Stepwise mutation of a minibinder against a transposase IS200-like protein

The target was a transposase IS200-like domain-containing protein from Alphaproteobacteria.

Target sequence: MPDYRRLYIPGGTFFFTVTLKNRTSDVLTANIEALRQSWRDVRARRPFETPAAVVLPDHTHFMMTLPEDDHDYSTRIRLLKAGFTKRLPETIKGEGRKRERNIWQQRFWEHAIRDDKDYEAHVNYIHHNPVKHGYVDDADKWPFSTWHRFKRDYGKAWRPG

Starting binder sequence: MLSESERRKARIALGIVTREFDDLLDEAAFAGEDLEELAEEADAFNAVMKRLYRRYVEGEEDEEQ

Backbone model:
């Protein structure tokens, strides 16, 4: 049974998986700067925090914390996807009005973070995901991750203190 | 005044409506509609949902009397 009680959570923290249509592609990591620019643009107009994020060649996992009184992660994700797509070469995104269908899966996976334990589990999942997928044997070796920021800022395990 | 059971039902209803609205906007975006216009529609919808949430889930009616 779906848990509709958690779909409208102003100020909530959520975990997402957003996936390219072509699962054999490396378009996300190959165009990482386009993704960063899209992220910055959306955050500037519609504030949100990103507690953790990892970008894989064909999908990305990230957490988003919304401002108080704001539940709308869907608009933010739509704009993030579009901002990325518009910055891609024409050879990748094609022509016409329906470029999003060429690049992204329409739906994304979402999970509302329930408590501190769930939060920690998802941050750990994000940062170690490249190891789980077999891209690297150590999280330190994957450049497209917030792991390096957490290590630099705290000098130890993910949870500070 | 809504009971705790009625507030729970209201929360569920708001979740259902929000999900259906988001699905509609996702379809429109993939059909090529202007994303900035869709964002404006979302802002208008969200303003209504915010008022309903405060009134029927949080019970803020007592502040406006």
């Amino acid at each position: 049974m779906p848990d509709y009680r958690r779909l409208y959570i102003p100020g909530g923290t959520f975990f997402f998986t957003v996936t390219l249509k072509n699962r054999t592609s490396d378009v996300l990591t190959a165009n990482i700067e386009a993704l960063r620019q899209s992220w910055r643009d959306v955050r500037a107009r519609r504030p949100f925090e990103t507690p953790a994020a990892v970008v894989l060649p064909d999908h990305t996992h990230f957490m988003m914390t919304l401002p108080e009184d704001d539940h709308d992660y869907s608009t933010r994700i739509r704009l993030l996807k579009a901002g990325f797509t518009k910055r891609l070469p024409e050879t990748i995104k094609g022509e016409g009005r329906k470029r999003e269908r060429n690049i992204w899966q329409q739906r994304f996976w979402e999970h509302a973070i329930r408590d501190d334990k769930d939060y920690e589990a998802h941050v750990n999942y994000i940062h170690h995901n490249p190891v789980k997928h077999g891209y690297v044997d150590d999280a330190d070796k994957w450049p497209f991750s917030t792991w390096h920021r957490f290590k630099r800022d705290y000098g130890k395990a993910w949870r500070p203190g | 005044m809504l009971s705790e059971s009625e507030r729970r039902k209201a929360r569920i209803a708001l979740g259902i409506v929000t999900r259906e609205f988001d699905d509609l906007l996702d379809e429109a975006a993939f059909a090529g509609e202007d994303l900035e216009e869709l964002a404006e529609e979302a802002d208008a919808f969200n303003a209504v949902m915010k008022r309903l949430y405060r009134r029927y889930v949080e019970g803020e009616e007592d502040e406006e009397q």

All structures and outcomes reported here were computed, and none was measured.

Step 1 changed the binder from R to E at position 11 and N to L at position 46; relative to the starting design, predicted binding deteriorated sharply. Binder R11 had rested against target R5, and binder N46 had hydrogen bonded to target H71 and D72. The variant could not be placed reliably on the target. Leucine cannot form those side-chain bonds, but either mutation could have been responsible. The starting sequence remained the working design.

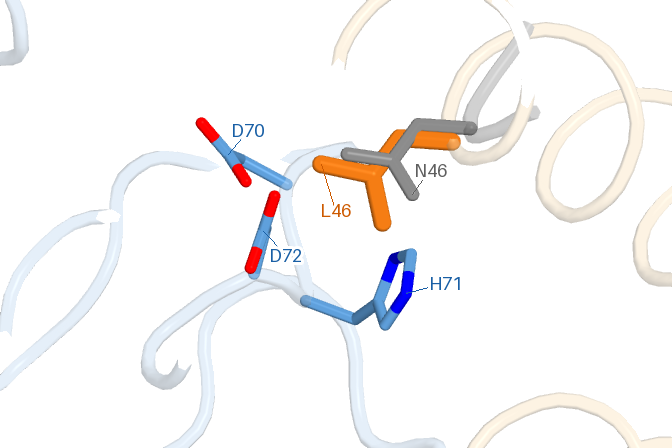
N to L at position 46, overlaid on the earlier pose, with the old side chain gray, the new one orange and target D70, H71 and D72 blue. In every panel, a dashed line is a polar contact in that particular model; the text follows the consensus of the predictions, so the two can differ.

Step 2 combined F to E at position 30, A to Q at position 42 and D to K at position 43, a heavy loser for predicted binding. Binder F30 had lain against target E100, R101, Q105 and Q106, while binder A42 made little contact. Binder D43 had formed a salt bridge with target R46, which a lysine might repel. No dependable complex emerged, and the variant was dropped.

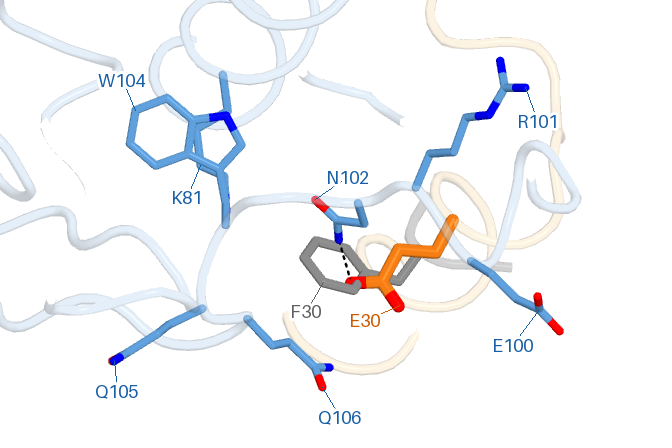
F to E at position 30, with target residues including E100, R101, Q105 and Q106.

Step 3 compared D to N at position 22 and F to E at position 30 with the working design; the computed outcome was positive for binding. In the first helix, binder N22 stayed against target S74 and replaced a salt bridge to target R78 with a hydrogen bond, removing a negative charge near target D72. Binder E30 traded the phenylalanine contacts for a salt bridge with target K21 and a hydrogen bond to target N102. Reduced repulsion or the new polar contacts may have helped, and both mutations were kept.

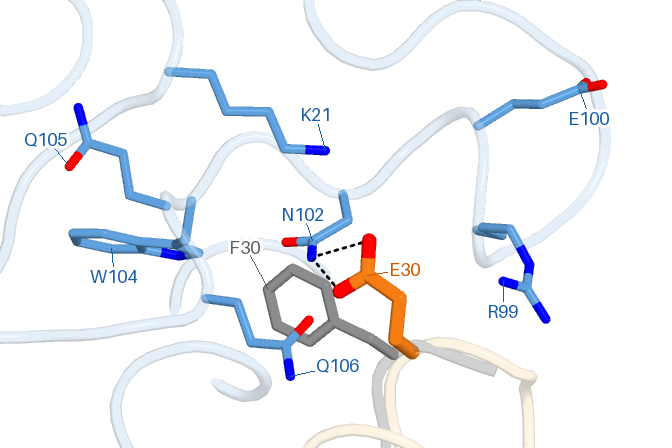
F to E at position 30, with target residues including K21, N102 and Q106.

Step 4 introduced G to A at position 32 and E to I at position 36; predicted binding fell far below the working design. Binder G32, in the loop between the helices, had only grazed target K98, whereas binder E36 had paired with target R45. Losing that salt bridge or the flexibility of glycine might explain why no reliable pose was found. Neither mutation was retained.

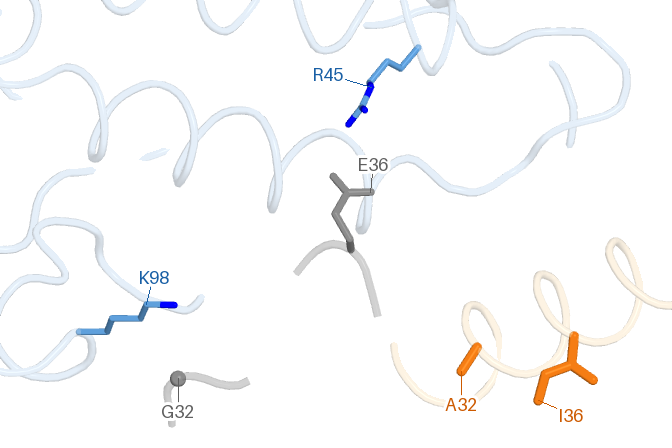
G to A at position 32 and E to I at position 36, overlaid on the earlier pose beside target R45 and K98.

Step 5, Y to V at position 53, was neutral for predicted binding and was not adopted. Binder Y53, in the second helix, had covered target Y8 and P10, whereas valine reached only Y8. The proline contact therefore appeared dispensable.

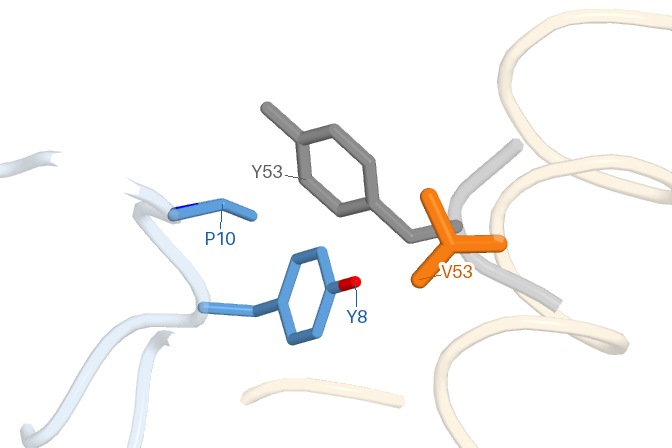
Y to V at position 53, with target Y8 and P10.

Step 6 tested D to L at position 43; the computed outcome was strongly negative for binding. Leucine could not replace the salt bridge from binder D43 to target R46, and the binder's placement became uncertain. This single mutation suggested that the charge pair mattered, consistent with step 2. Aspartate stayed.

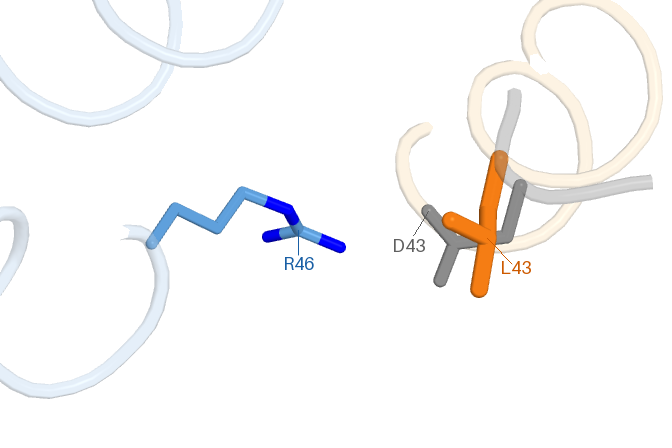
D to L at position 43, with target R46.

Step 7 introduced G to F at position 15 and L to E at position 25; relative to the working design, predicted binding deteriorated greatly. Binder F15 met target Y4 and R6, where glycine had made almost no contact. Binder E25 kept the leucine's contact with target R78 and added a salt bridge. These apparent gains did not explain the result, and the pair was discarded.

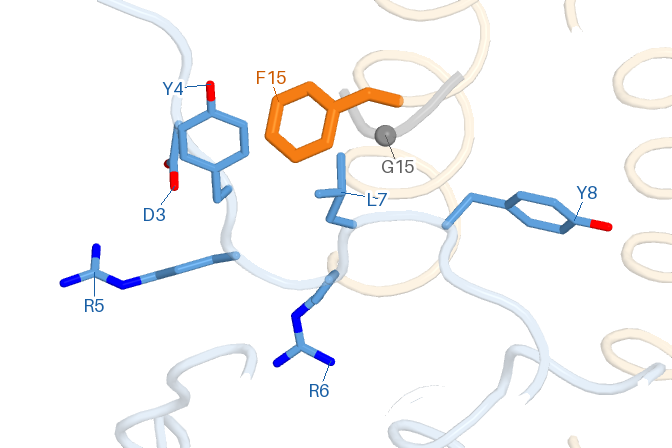
G to F at position 15, with target residues D3 through Y8.

Step 8, R to D at position 19 with N to S at position 46, lost by a wide margin in predicted binding. Binder R19 had lacked a stable partner, while serine may have been too short to reproduce the bonds from binder N46 to target H71 and D72. The two effects could not be separated, no trustworthy pose emerged, and neither mutation was kept.

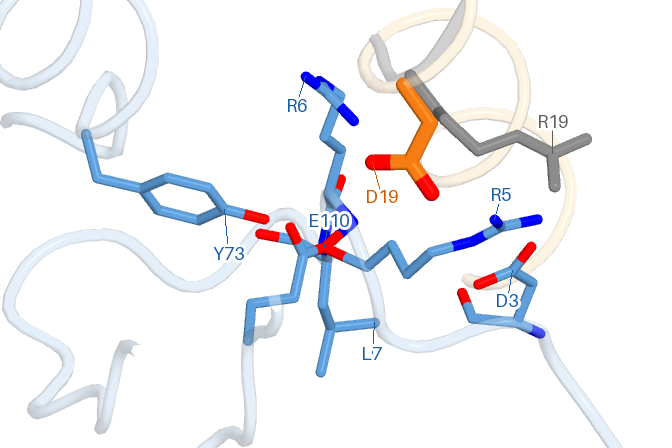
R to D at position 19, overlaid on the earlier pose, with target residues including R5, R6 and E110.

Step 9 set D to S at position 26 against the working design; the computed effect on binding was large and negative. Binder D26 had formed a salt bridge with target R78 and touched target Q106. Serine offered only a hydrogen bond to R78, apparently a poor substitute for the charge, so aspartate remained.

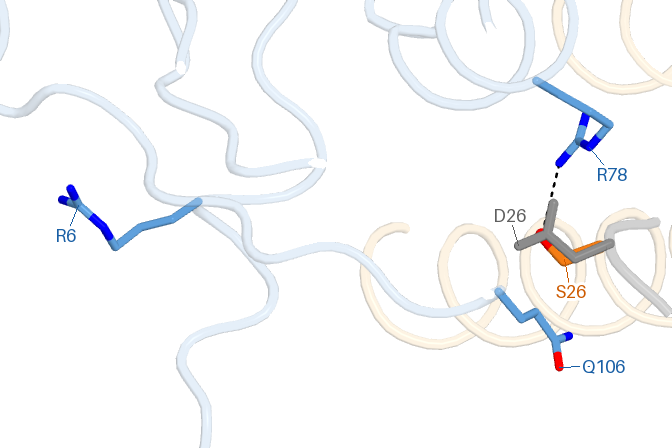
D to S at position 26, with target R6, R78 and Q106.

Step 10 changed N to I at position 22; predicted binding dropped steeply from the working design. Binder N22 had sat against target S74 and hydrogen bonded to target R78. Branched, nonpolar isoleucine probably suited this polar site poorly. The variant had no well-defined placement and was rejected.

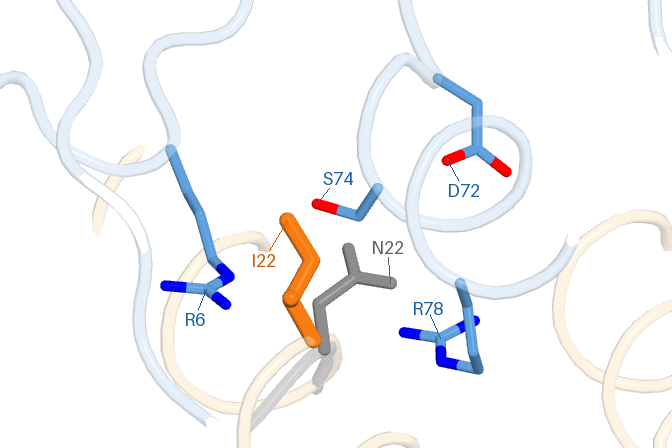
N to I at position 22, overlaid on the earlier pose, with target R6, D72, S74 and R78.

Step 11 paired R to F at position 19 with N to Y at position 22, a heavy loser in modelled binding that was also set aside. Binder R19 had no persistent contact to lose, but tyrosine may have been too bulky for the site between target S74 and R78. With two mutations and no reliable complex, this explanation remained tentative.

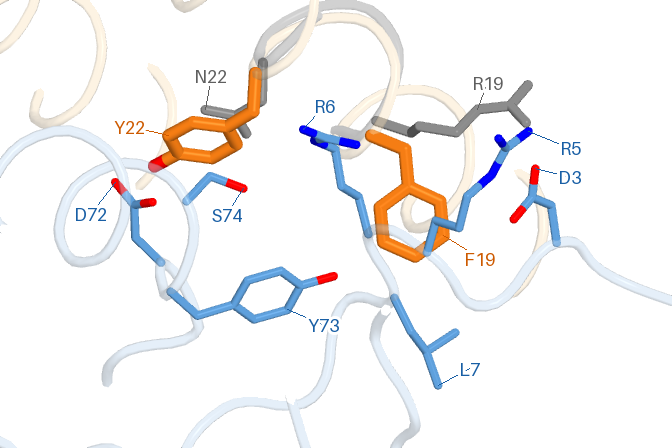
R to F at position 19 and N to Y at position 22, overlaid on the earlier pose, with target residues including R6, D72 and S74.

Step 12 tested K to R at position 50; the computed outcome was flat for binding. Binder K50 had hydrogen bonded to the backbone of target D69, whereas R50 made a backbone hydrogen bond with target Y8. Either long, basic side chain seemed acceptable, and lysine stayed.

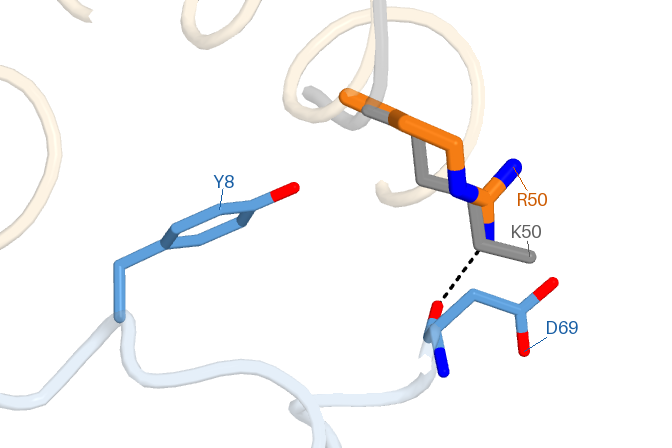
K to R at position 50, with target Y8 and D69.

Step 13 changed A to E at position 39; relative to the working design, predicted binding improved. Binder A39, in the second helix, had scarcely reached target R46 and T75. Glutamate formed salt bridges with target R45 and R46 and lay against target L79, while binder K50 gained contact with target D69. A longer, acidic side chain apparently suited the adjacent arginines, and the mutation was carried forward.

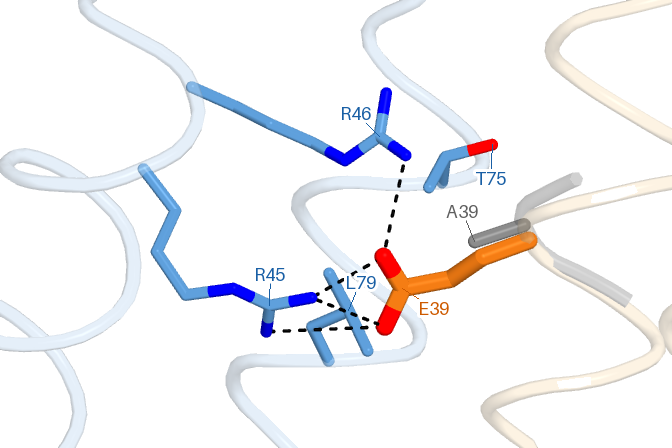
A to E at position 39, with target R45, R46, T75 and L79.

Step 14, E to D at position 63, counted as neutral for predicted binding and was not retained. Neither residue engaged the target consistently from the binder's tail. Elsewhere, binder N22 gained a backbone hydrogen bond with target R78 and binder K50 a salt bridge with target D69, without evident benefit.

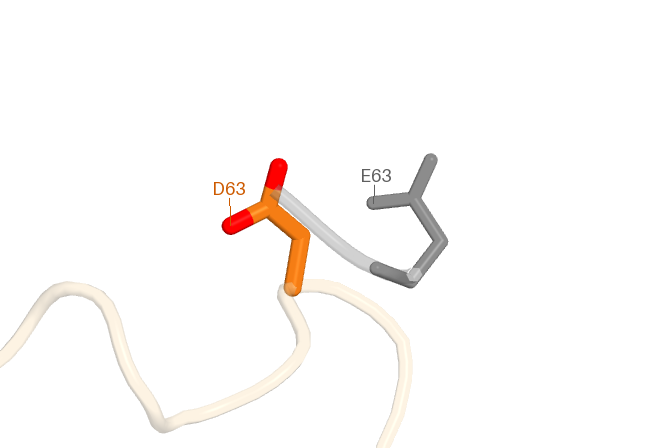
E to D at position 63, with the old binder overlaid on the new pose and no target residue near enough to draw.

Step 15 compared D to W at position 23 and N to H at position 46 with the working design; the computed outcome was negative for binding. Binder D23 had only brushed target R6, and tryptophan leaned on target R107. Binder H46 still touched target D72 but lacked the hydrogen bonds to it and H71. Hydrogen bonds from binder N22 and M49 also disappeared, and together these losses may have outweighed new packing around target L7 and Y8. Both mutations were dropped.

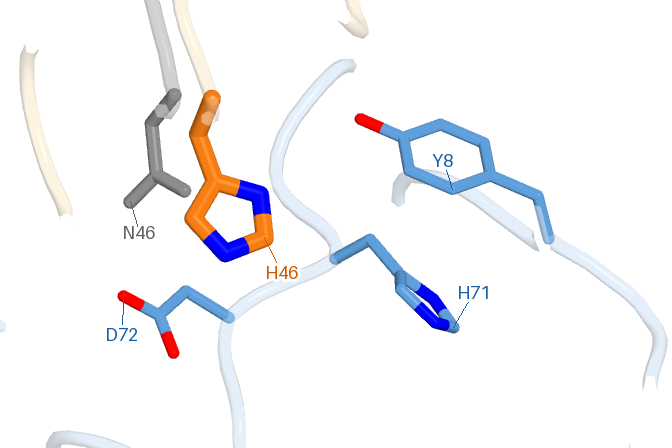
N to H at position 46, with target Y8, H71 and D72.

Step 16, L to Y at position 38, was a loser for predicted binding and was not kept. Binder L38 had marginal contact with target R78, and tyrosine found no lasting partner. The effect was possibly indirect: binder E27 lost its hydrogen bond to target Q106 and binder A29 its contact with target R78, although binder E36 gained a salt bridge with target K86.

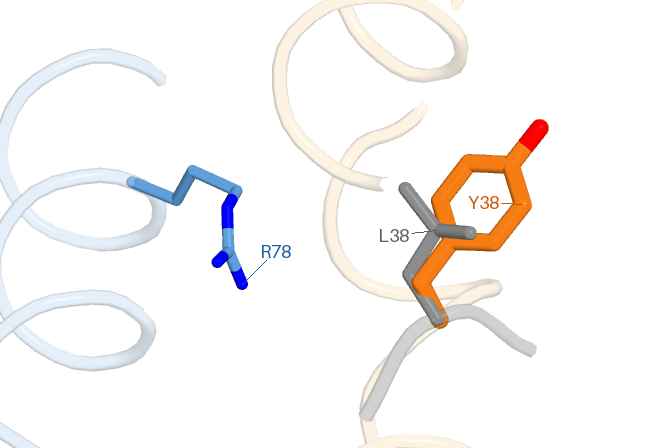
L to Y at position 38, with target R78.

Step 17 combined R to Q at position 11, E to F at position 30 and E to K at position 58; the computed outcome was positive for binding. Binder Q11 preserved a hydrogen bond to the backbone of target Y8 and added packing against target L7 and Y8. The restored binder F30 exchanged target K21 and N102 for Q106, while position 58 remained unengaged. Binder L14 gained contact with target Y8 and binder R19 paired with target E110, although binder N46 lost target H71 and binder M49 its backbone hydrogen bond. All three mutations were kept, with none individually credited.

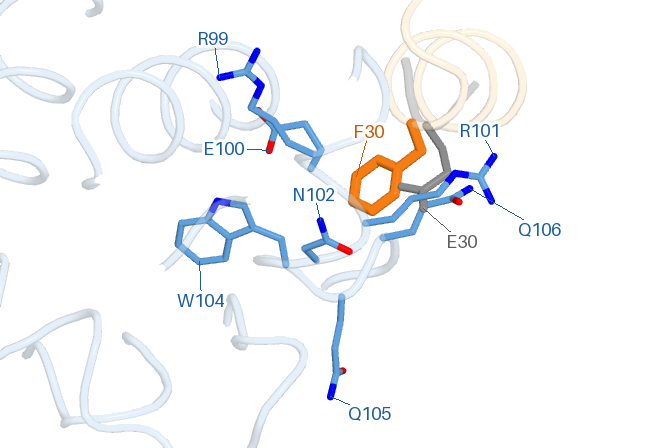
E to F at position 30, with target residues including R101, N102 and Q106.

The design from step 17 was the best overall, with a confidently modelled interface and far better predicted binding than the start. It differed from the start by Q11, N22, E39 and K58.

Final binder sequence: MLSESERRKAQIALGIVTREFNDLLDEAAFAGEDLEELEEEADAFNAVMKRLYRRYVKGEEDEEQ

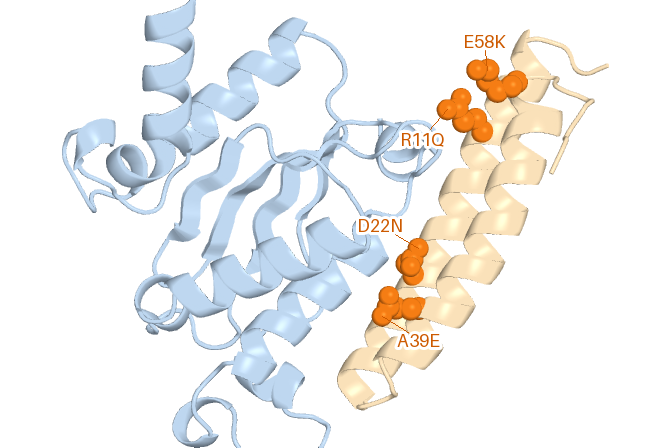
The final complex, with the target pale blue, the binder pale orange and side chains that differ from the start as orange spheres.

Overall, the predictions favored acidic binder residues facing the target's arginines: D26 against target R78, E39 against target R45 and R46, and D43 against target R46, each supported by a single mutation. They also favored a compact polar residue at binder position 22 and, on evidence from paired mutations only, asparagine at position 46 beside target D72. Binder Q11, L14, M49 and Y53 packed around target Y8, with valine tolerated at position 53, while both phenylalanine and glutamate at position 30 appeared in improved designs. The predictions argued against removing the charge at positions 26 or 43, placing large or nonpolar residues at position 22, introducing tyrosine at position 38, and assuming that added contacts alone would make a better binder.